# Nanobody mutations against a Nudix hydrolase domain-containing protein, step by step

Target, a Nudix hydrolase domain-containing protein from Verrucomicrobiota: MENLKISTKALIIRDNSILVVKKSPDRRQKHYTLPGGKQKADETLHRSLAREVFEETGATIDIEELIWTNERRIHPKGKQERITHKIEYIFRCFIKDGYKAKMGPIPDSNQTGVRWLRIEKLEQYRIAPKRLRATLNDLLLKLD
Starting nanobody, numbered sequentially along the chain like the target: EVQLVESGGGLVQAGGSLRLSCVASGITVSTSVMAWYRQPPGNERDWVATIWEGYTFYADSVKGRFTVSRDNAKNTLYLQMNSLEPEDTATYYCWDYERDIWGQGTLVTVSS

Folding the sequences together gives this model.
């Protein structure tokens, strides 16, 4: 039986900027990613995304269209261990005017910040996963 | 005016315990979403624990060792820190989520 991991992320755009979460795992490698996280077994994708975004950023979002999916099978080191089947979803989301980027009440353990990154300067930042960095320009162009 | 004042930091050997206090004025701790953060030397602030409506949440690095609690009569938030490790060395801050207000911090040094 494969391990199934489903995660959702929010692409929140305002004033030519995207809302991101700063992660600092082991304090050695700092990067930015979209808010969101793993789905709980008793949640829909929308409920999971709304909960995770609120926990990490304190933001209440309006969830619109699904704009990107990715499916991967991840083999454990060595072998004979379970394969992880990872499915990732990105939704286009909107946030109320007046929200100011800040840590949410229940951040992720590796989370150290929340901020807006200007779209024109995204290449200056370490964004993870690398596949997300590769596709962000395409996603942002498709979103008028 | 809201103020948060941390105390109880100090030098402790690895394996030891400390209890930090955060005395609040201008807010009611029992109805607030409050958290502990820590800033290791030369690093950013890291989330440690949150207390919200009688629920508690912990960063993975402190689960099982740290306990957040409050005393409503004293309007005080606590952080009980057990089984301390040198990596727990940091300035510890109390934070009020809704008002985004921080205390001045209290230093904890854990020696090996």
């Amino acid at each position: 039986m494969e391990n199934l991991k489903i995660s959702t992320k929010a692409l929140i755009i305002r004033d030519n900027s995207i809302l991101v979460v700063k992660k600092s795992p082991d304090r050695r490698q700092k990067h930015y990613t979209l808010p969101g996280g793993k789905q709980k077994a008793d949640e829909t994708l929308h409920r999971s995304l709304a909960r995770e975004v609120f926990e990490e950023t304190g933001a209440t979002i309006d969830i619109e269209e699904l704009i990107w999916t990715n499916e991967r099978r991840i083999h454990p080191k060595g072998k004979q261990e379970r394969i992880t089947h990872k499915i990732e979803y990105i939704f286009r989301c909107f946030i109320k005017d007046g929200y100011k980027a800040k840590m949410g009440p229940i951040p992720d353990s590796n989370q150290t910040g929340v901020r807006w990154l200007r779209i024109e300067k995204l290449e200056q930042y370490r964004i993870a996963p690398k596949r997300l960095r590769a596709t962000l320009n395409d996603l942002l162009l498709k979103l008028d | 005016e809201v103020q948060l004042v941390e105390s109880g930091g100090g030098l402790v050997q690895a394996g030891g315990s400390l209890r930090l206090s955060c005395v609040a004025s201008g807010i009611t701790v029992s109805t607030s979403v409050m958290a502990w953060y820590r800033q290791p030397p030369g690093n950013e602030r890291d989330w440690v624990a949150t207390i919200w409506e009688g629920y508690t949440f912990y960063a993975d690095s402190v689960k099982g060792r740290f306990t957040v609690s409050r005393d409503n009569a004293k309007n005080t938030l606590y952080l009980q820190m057990n089984s301390l490790e040198p990596e727990d060395t940091a300035t510890y801050y109390c934070w009020d989520y809704e008002r985004d207000i921080w205390g001045q911090g209290t230093l904890v040094t854990v020696s090996s």

Everything below about structure or binding is a structure prediction model's estimate, probably a reasonable one, and none of it has been measured.

## Step 1: T50V

The T50V variant's affinity for the target is predicted to decrease, by a plain margin. Position 50 is in CDR2 of the nanobody. In the starting design, the threonine side chain hydrogen-bonds to the backbone of the target's P105. Valine is close to threonine in size but has no hydroxyl, so it can't make that bond. The model finds no pose for the variant that it trusts, so there are no new contacts to compare. My inference is that the lost hydrogen bond matters here, since the shape hardly changes. The starting design remains the working design.

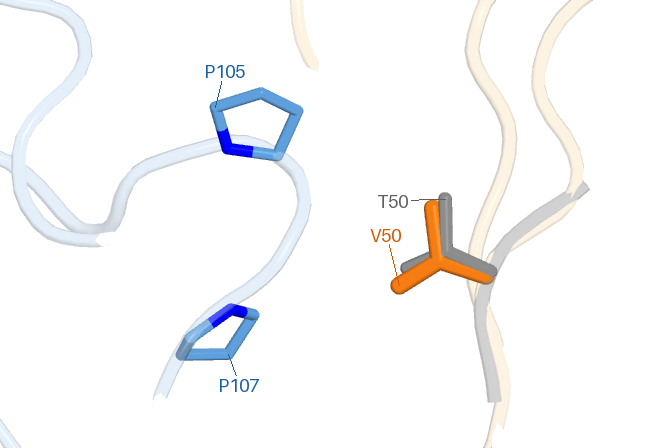
Close-up of T50V, with the old side chain in gray, the new one in orange and the target's P105 and P107 in blue, the variant laid onto the earlier design's pose. In every panel, a dashed line is a polar contact in that particular model; the text follows the consensus of the predictions, so the two can differ.

## Step 2: F57I

F57I and binding to the target: the predicted direction is downward, again plainly. F57 is another CDR2 residue, and its ring sits against the target's I106. Isoleucine is just as hydrophobic, so greasiness isn't what is lost. What goes is the flat aromatic ring, and that is the likeliest reason for the drop. The model can't place this variant reliably, so whether I57 still touches I106 is unknown. The working design keeps F57.

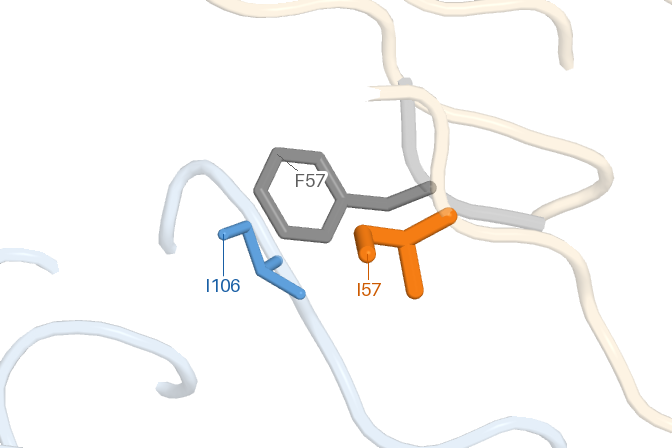
Close-up of F57I beside the target's I106.

## Step 3: Y97N

For Y97N, the model expects binding to fall, to a plain degree. Y97 is in CDR3, where it lies against the target's K102, G104 and P105. These belong to a loop, running roughly from K102 to S109, that supplies much of the binding surface. Asparagine is small and polar, with no ring to cover that stretch. The likely cost is lost packing, although the prediction is too uncertain to show what N97 does instead. Y97 stays in the working design.

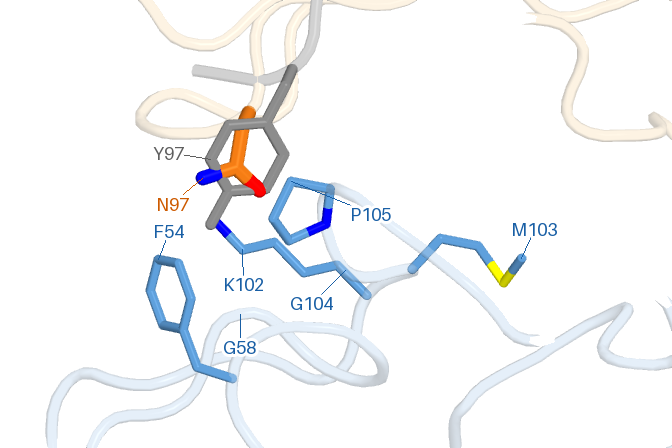
Close-up of Y97N, with the target's F54, G58, K102, M103, G104 and P105.

## Step 4: Y97L

Y97L and its consequence for complex formation with the target: a plain loss, by prediction. The tyrosine being replaced is the same one, resting on K102, G104 and P105 of the target. Leucine is a useful comparison with asparagine because it is hydrophobic, yet it fares poorly too. That hints that a greasy side chain isn't enough here and that tyrosine's ring, its hydroxyl or both are needed. No dependable pose comes out for L97, so this rests on chemistry rather than on observed contacts. The working design is unchanged.

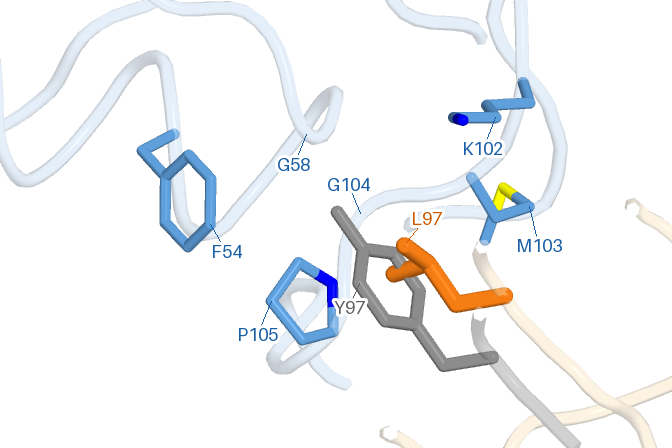
Close-up of Y97L, with the target's F54, G58, K102, M103, G104 and P105.

## Step 5: Y97Q

The Y97Q variant's affinity for the target is predicted to decrease, and by a large amount. The starting contacts are once more Y97 against the target's K102, G104 and P105. Glutamine is longer than asparagine and can hydrogen-bond, but it is flexible and has no aromatic face. It probably can't replace the broad contact tyrosine makes. The model has no firm view of where the variant sits, so its new contacts can't be read. The working design still carries Y97.

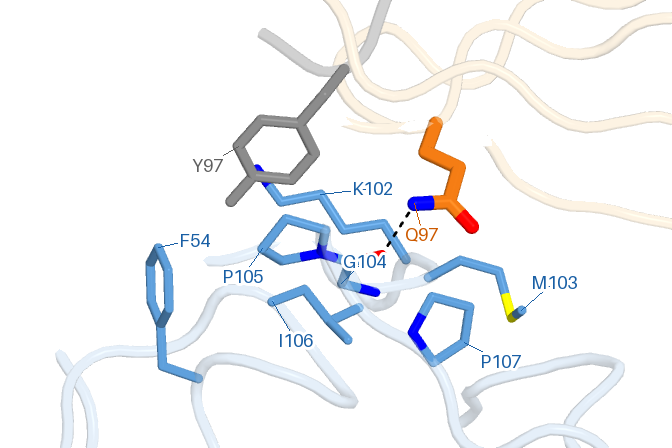
Close-up of Y97Q, with the target's F54, K102, M103, G104, P105, I106 and P107.

## Step 6: F57L

F57L and binding to the target: the predicted direction is sharply downward. This returns to the CDR2 phenylalanine that packs against the target's I106. Leucine, like isoleucine, keeps the hydrophobic character and drops the ring. The result fits the idea that I106 is better served by an aromatic partner than by a branched aliphatic one. With no trustworthy pose for L57, that remains an inference. F57 is kept in the working design.

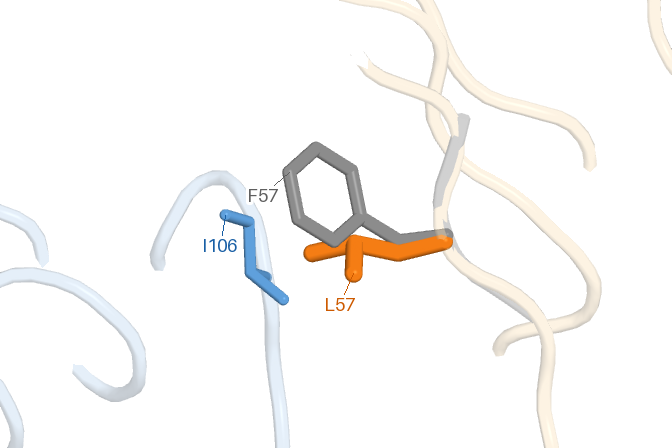
Close-up of F57L beside the target's I106, the variant laid onto the earlier design's pose.

## Step 7: W95Y

For W95Y, the model expects binding to fall a long way. W95 is in CDR3, two residues before Y97, and in the working design it packs on the target's M103. Tyrosine is aromatic as well, but smaller and more polar. The swap probably gives up some of the large hydrophobic surface that tryptophan offers a methionine. The variant's own contacts are unresolved, because the model doesn't commit to a pose. W95 stays.

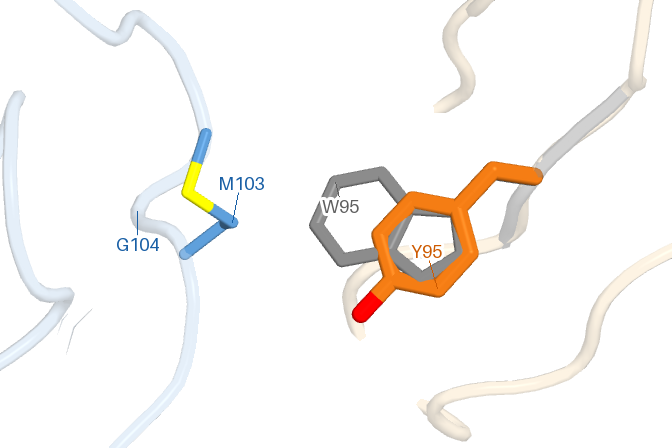
Close-up of W95Y, with the target's M103 and G104, the variant laid onto the earlier design's pose.

## Step 8: F57V

F57V and its consequence for complex formation with the target: a large loss, by prediction. Valine is smaller than phenylalanine and has no ring, so it offers the target's I106 much less to pack against. It is still hydrophobic, which again suggests that hydrophobicity alone doesn't satisfy this position. As with the other aliphatic replacements, the model gives no pose worth reading in detail. The working design holds on to F57.

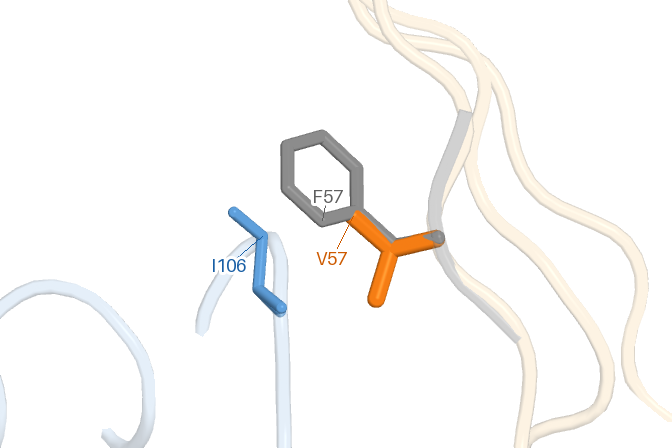
Close-up of F57V beside the target's I106, the variant laid onto the earlier design's pose.

## Step 9: F57G

The F57G variant's affinity for the target is predicted to decrease greatly. Glycine has no side chain beyond a hydrogen, so the packing that F57 provides against the target's I106 can't be made by a side chain at all. Glycine also loosens the backbone, which may add to the cost. The two effects can't be separated here, and the pose is too uncertain to help. The working design doesn't change.

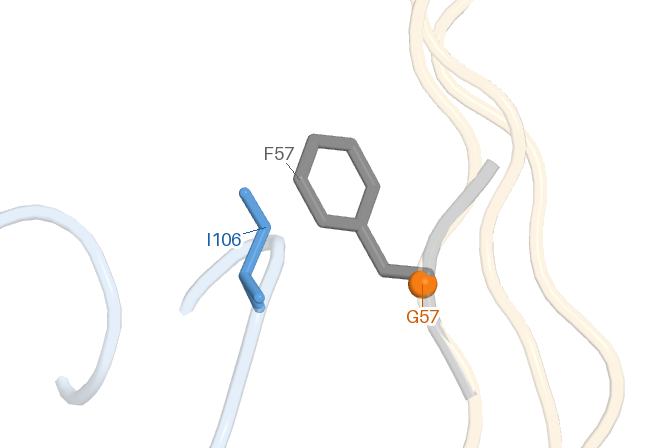
Close-up of F57G beside the target's I106, the variant laid onto the earlier design's pose.

## Step 10: F57K

F57K and binding to the target: the predicted direction is downward, by a large margin. Here the ring that packs on the target's I106 gives way to a long, flexible, positively charged chain. A charged amine is a poor match for an isoleucine, and that mismatch is the simplest explanation. No reliable pose emerges, so there is no telling whether K57 finds another partner. F57 remains in the working design.

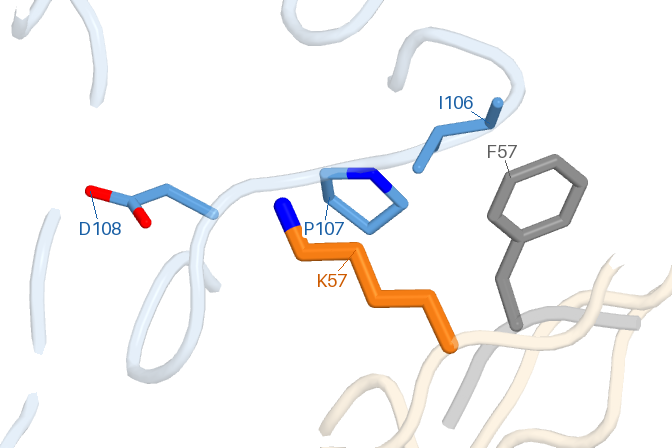
Close-up of F57K, with the target's I106, P107 and D108.

## Step 11: T50I

For T50I, the model expects binding to fall, plainly rather than drastically. The threonine's side-chain hydrogen bond to the backbone of the target's P105 is at stake again. Isoleucine can't form it, and it is also bulkier than threonine. Since valine, which is nearly threonine's size, is also predicted to be worse, the missing hydroxyl is the explanation the two mutations share. The variant's pose is unclear, so this is not confirmed by contacts. T50 is retained.

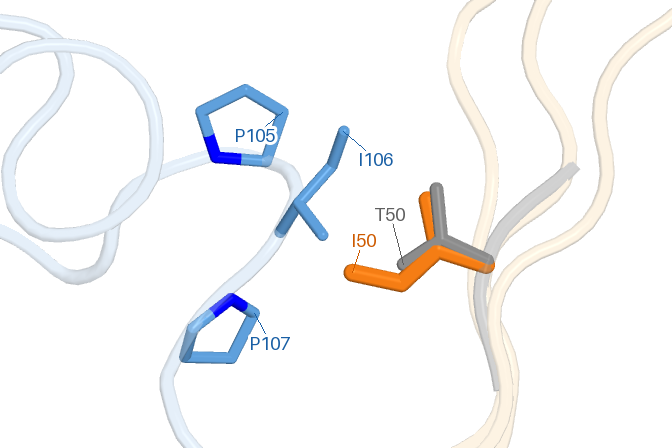
Close-up of T50I, with the target's P105, I106 and P107, the variant laid onto the earlier design's pose.

## Step 12: F57Y

F57Y and its consequence for complex formation with the target: a plain gain, by prediction. Tyrosine keeps the ring against the target's I106 and adds a hydroxyl. In the new pose, Y57 also packs on the target's E55 and hydrogen-bonds to it. That extra polar contact, made without giving up the ring, may explain the improvement.

The whole pose shifts, though, so the credit is uncertain. V33 in CDR1 now packs on the target's F54 and P105, and T50 adds packing on I106. Meanwhile Y37 leaves M103, and E44 loses its salt bridges with K22 and K30. F57Y goes into the working design.

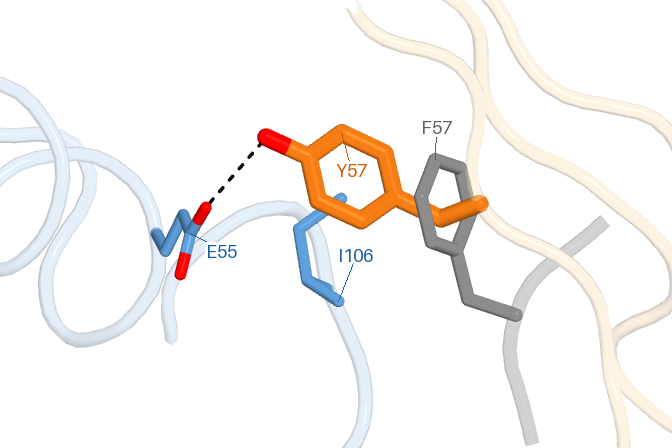
Close-up of F57Y, with the target's E55 and I106.

## Step 13: T50W

The T50W variant's affinity for the target is predicted to decrease strongly. In the working design, which now carries Y57, T50 hydrogen-bonds through its side chain to the backbone of P105 and also packs on I106. Tryptophan is far larger and lacks threonine's hydroxyl. It probably doesn't fit where a small side chain sits close to the target. The model offers no believable pose to test that. T50 stays in place.

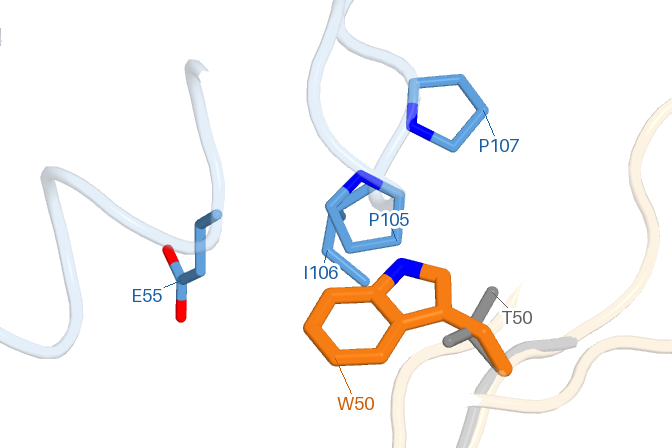
Close-up of T50W, with the target's E55, P105, I106 and P107, the variant laid onto the earlier design's pose.

## Step 14: V33M

V33M and binding to the target: the predicted direction is steeply downward. V33, in CDR1, packs on the target's F54 and P105 in the current pose. Methionine is also hydrophobic, but it is longer and more flexible than the compact valine. The extra length may be hard to accommodate, though with no settled pose that is only a guess. The working design keeps V33.

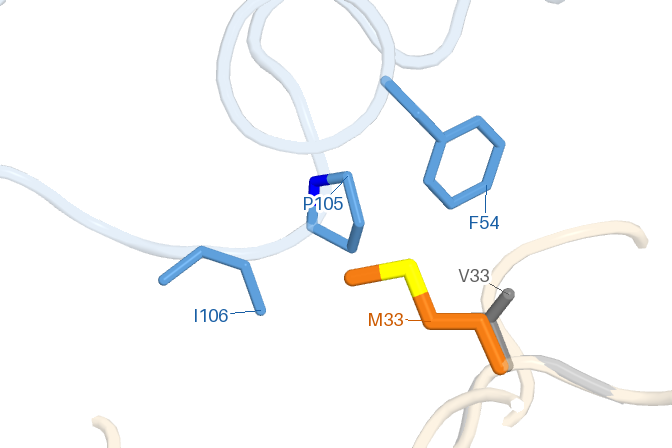
Close-up of V33M, with the target's F54, P105 and I106, the variant laid onto the earlier design's pose.

## Step 15: Y97Q, retested with Y57 in place

For Y97Q, the model expects binding to fall heavily in this background too. Y97 is now more engaged than in the starting design: it packs on the target's G58, K102, G104 and P105, and its side chain hydrogen-bonds to the backbone of M103. Glutamine could in principle hydrogen-bond, but it has no ring to cover those residues. That is the likely weakness, although the variant's pose can't be relied on. Y97 remains.

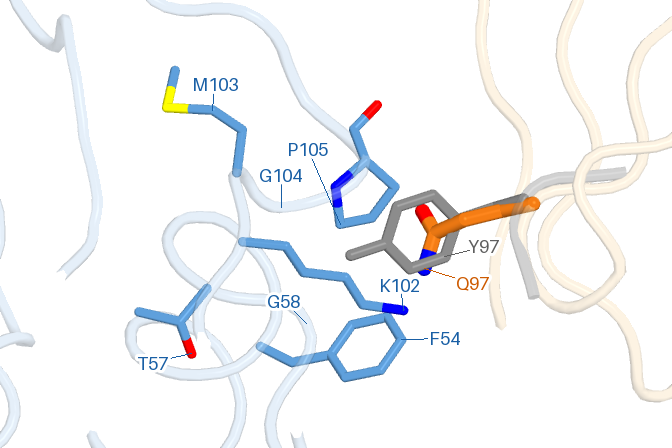
Close-up of Y97Q in the Y57 background, with the target's F54, T57, G58, K102, M103, G104 and P105, the variant laid onto the earlier design's pose.

## Step 16: E53G

E53G and its consequence for complex formation with the target: a plain gain, by prediction. E53 is in CDR2 and has no steady contact with the target, and neither does the glycine that replaces it. Direct contacts at position 53 therefore don't explain the result.

What does change is the pose. Y37 packs on the target's M103 again, and E44 regains its salt bridges with K22 and K30. In exchange, V33 lets go of F54 and P105, and T50 no longer packs on I106. Removing a bulky negative charge, or giving the loop more freedom, might permit this shift, but the contacts can't say which. E53G joins F57Y in the working design.

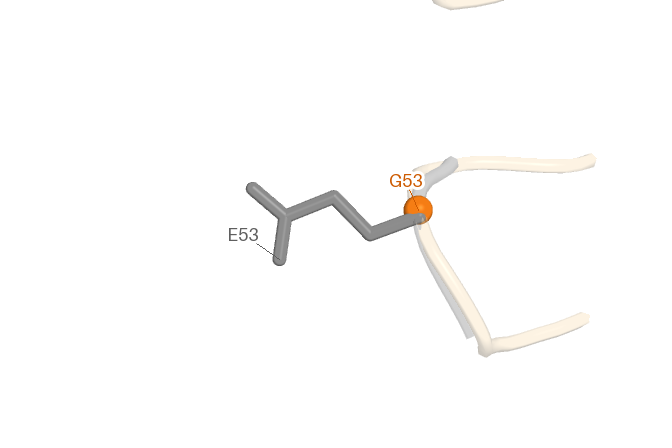
Close-up of E53G, the old binder laid onto the new pose, with no target residue close enough to be drawn.

## Step 17: Y57R

The Y57R variant's affinity for the target is predicted to decrease by a large amount. Y57 packs on the target's I106 in the working design, while the E55 contacts seen when it was introduced are no longer listed. This time there is a pose to read. R57 still packs on I106, but its positive charge sits close to the target's K40, which is also positive. Like charges repel, so that is a reasonable source of the loss, together with the missing ring. Y57 stays.

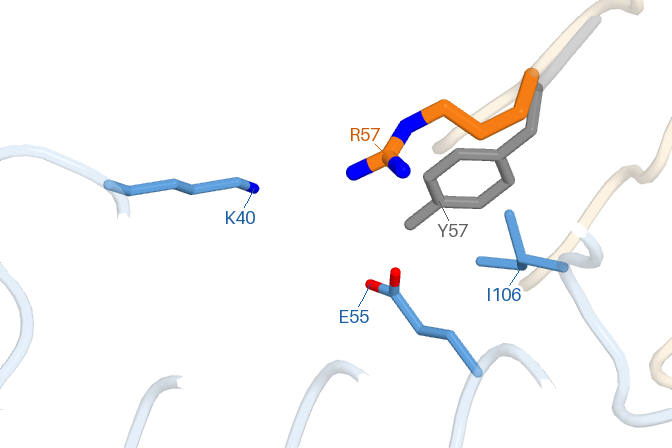
Close-up of Y57R, with the target's K40, E55 and I106.

## The best design: F57Y + E53G

The best design is the starting nanobody with F57Y + E53G, predicted to bind far better than the start. The model is moderately confident in its interface.

Final nanobody: EVQLVESGGGLVQAGGSLRLSCVASGITVSTSVMAWYRQPPGNERDWVATIWGGYTYYADSVKGRFTVSRDNAKNTLYLQMNSLEPEDTATYYCWDYERDIWGQGTLVTVSS

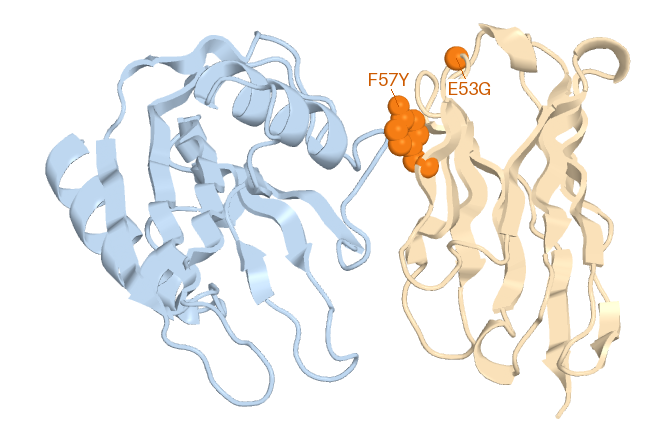
The whole final complex, with the target in pale blue, the binder in pale orange and the side chains that differ from the start as orange spheres.

## What this target wants from a binder

The predictions favor a nanobody that covers the target's 102–109 loop with aromatic side chains and adds a few well-placed polar contacts.

Position 57 wants an aromatic ring against I106. Tyrosine does better than phenylalanine, while the aliphatic, glycine and positively charged replacements all do worse. Position 97 wants tyrosine, which lies on K102, G104 and P105; asparagine, leucine and glutamine all lose. Position 50 wants a small side chain with a hydroxyl to reach the backbone of P105, so avoid valine, isoleucine and especially tryptophan.

The evidence is thinner elsewhere. Tryptophan beats tyrosine at 95, though its contact with M103 is not listed in the final interface. Valine beats methionine at 33, tested only in a pose that later shifted. Glycine helps at 53 for reasons the contacts don't show.

Several untested residues also look worth keeping: E44 for its salt bridges with K22 and K30, W47 and W52 for their packing around I106, Y37 against M103, and D60, whose backbone hydrogen-bonds to S109. Above all, avoid placing positive charge near K40 or trading away the rings at 57 and 97.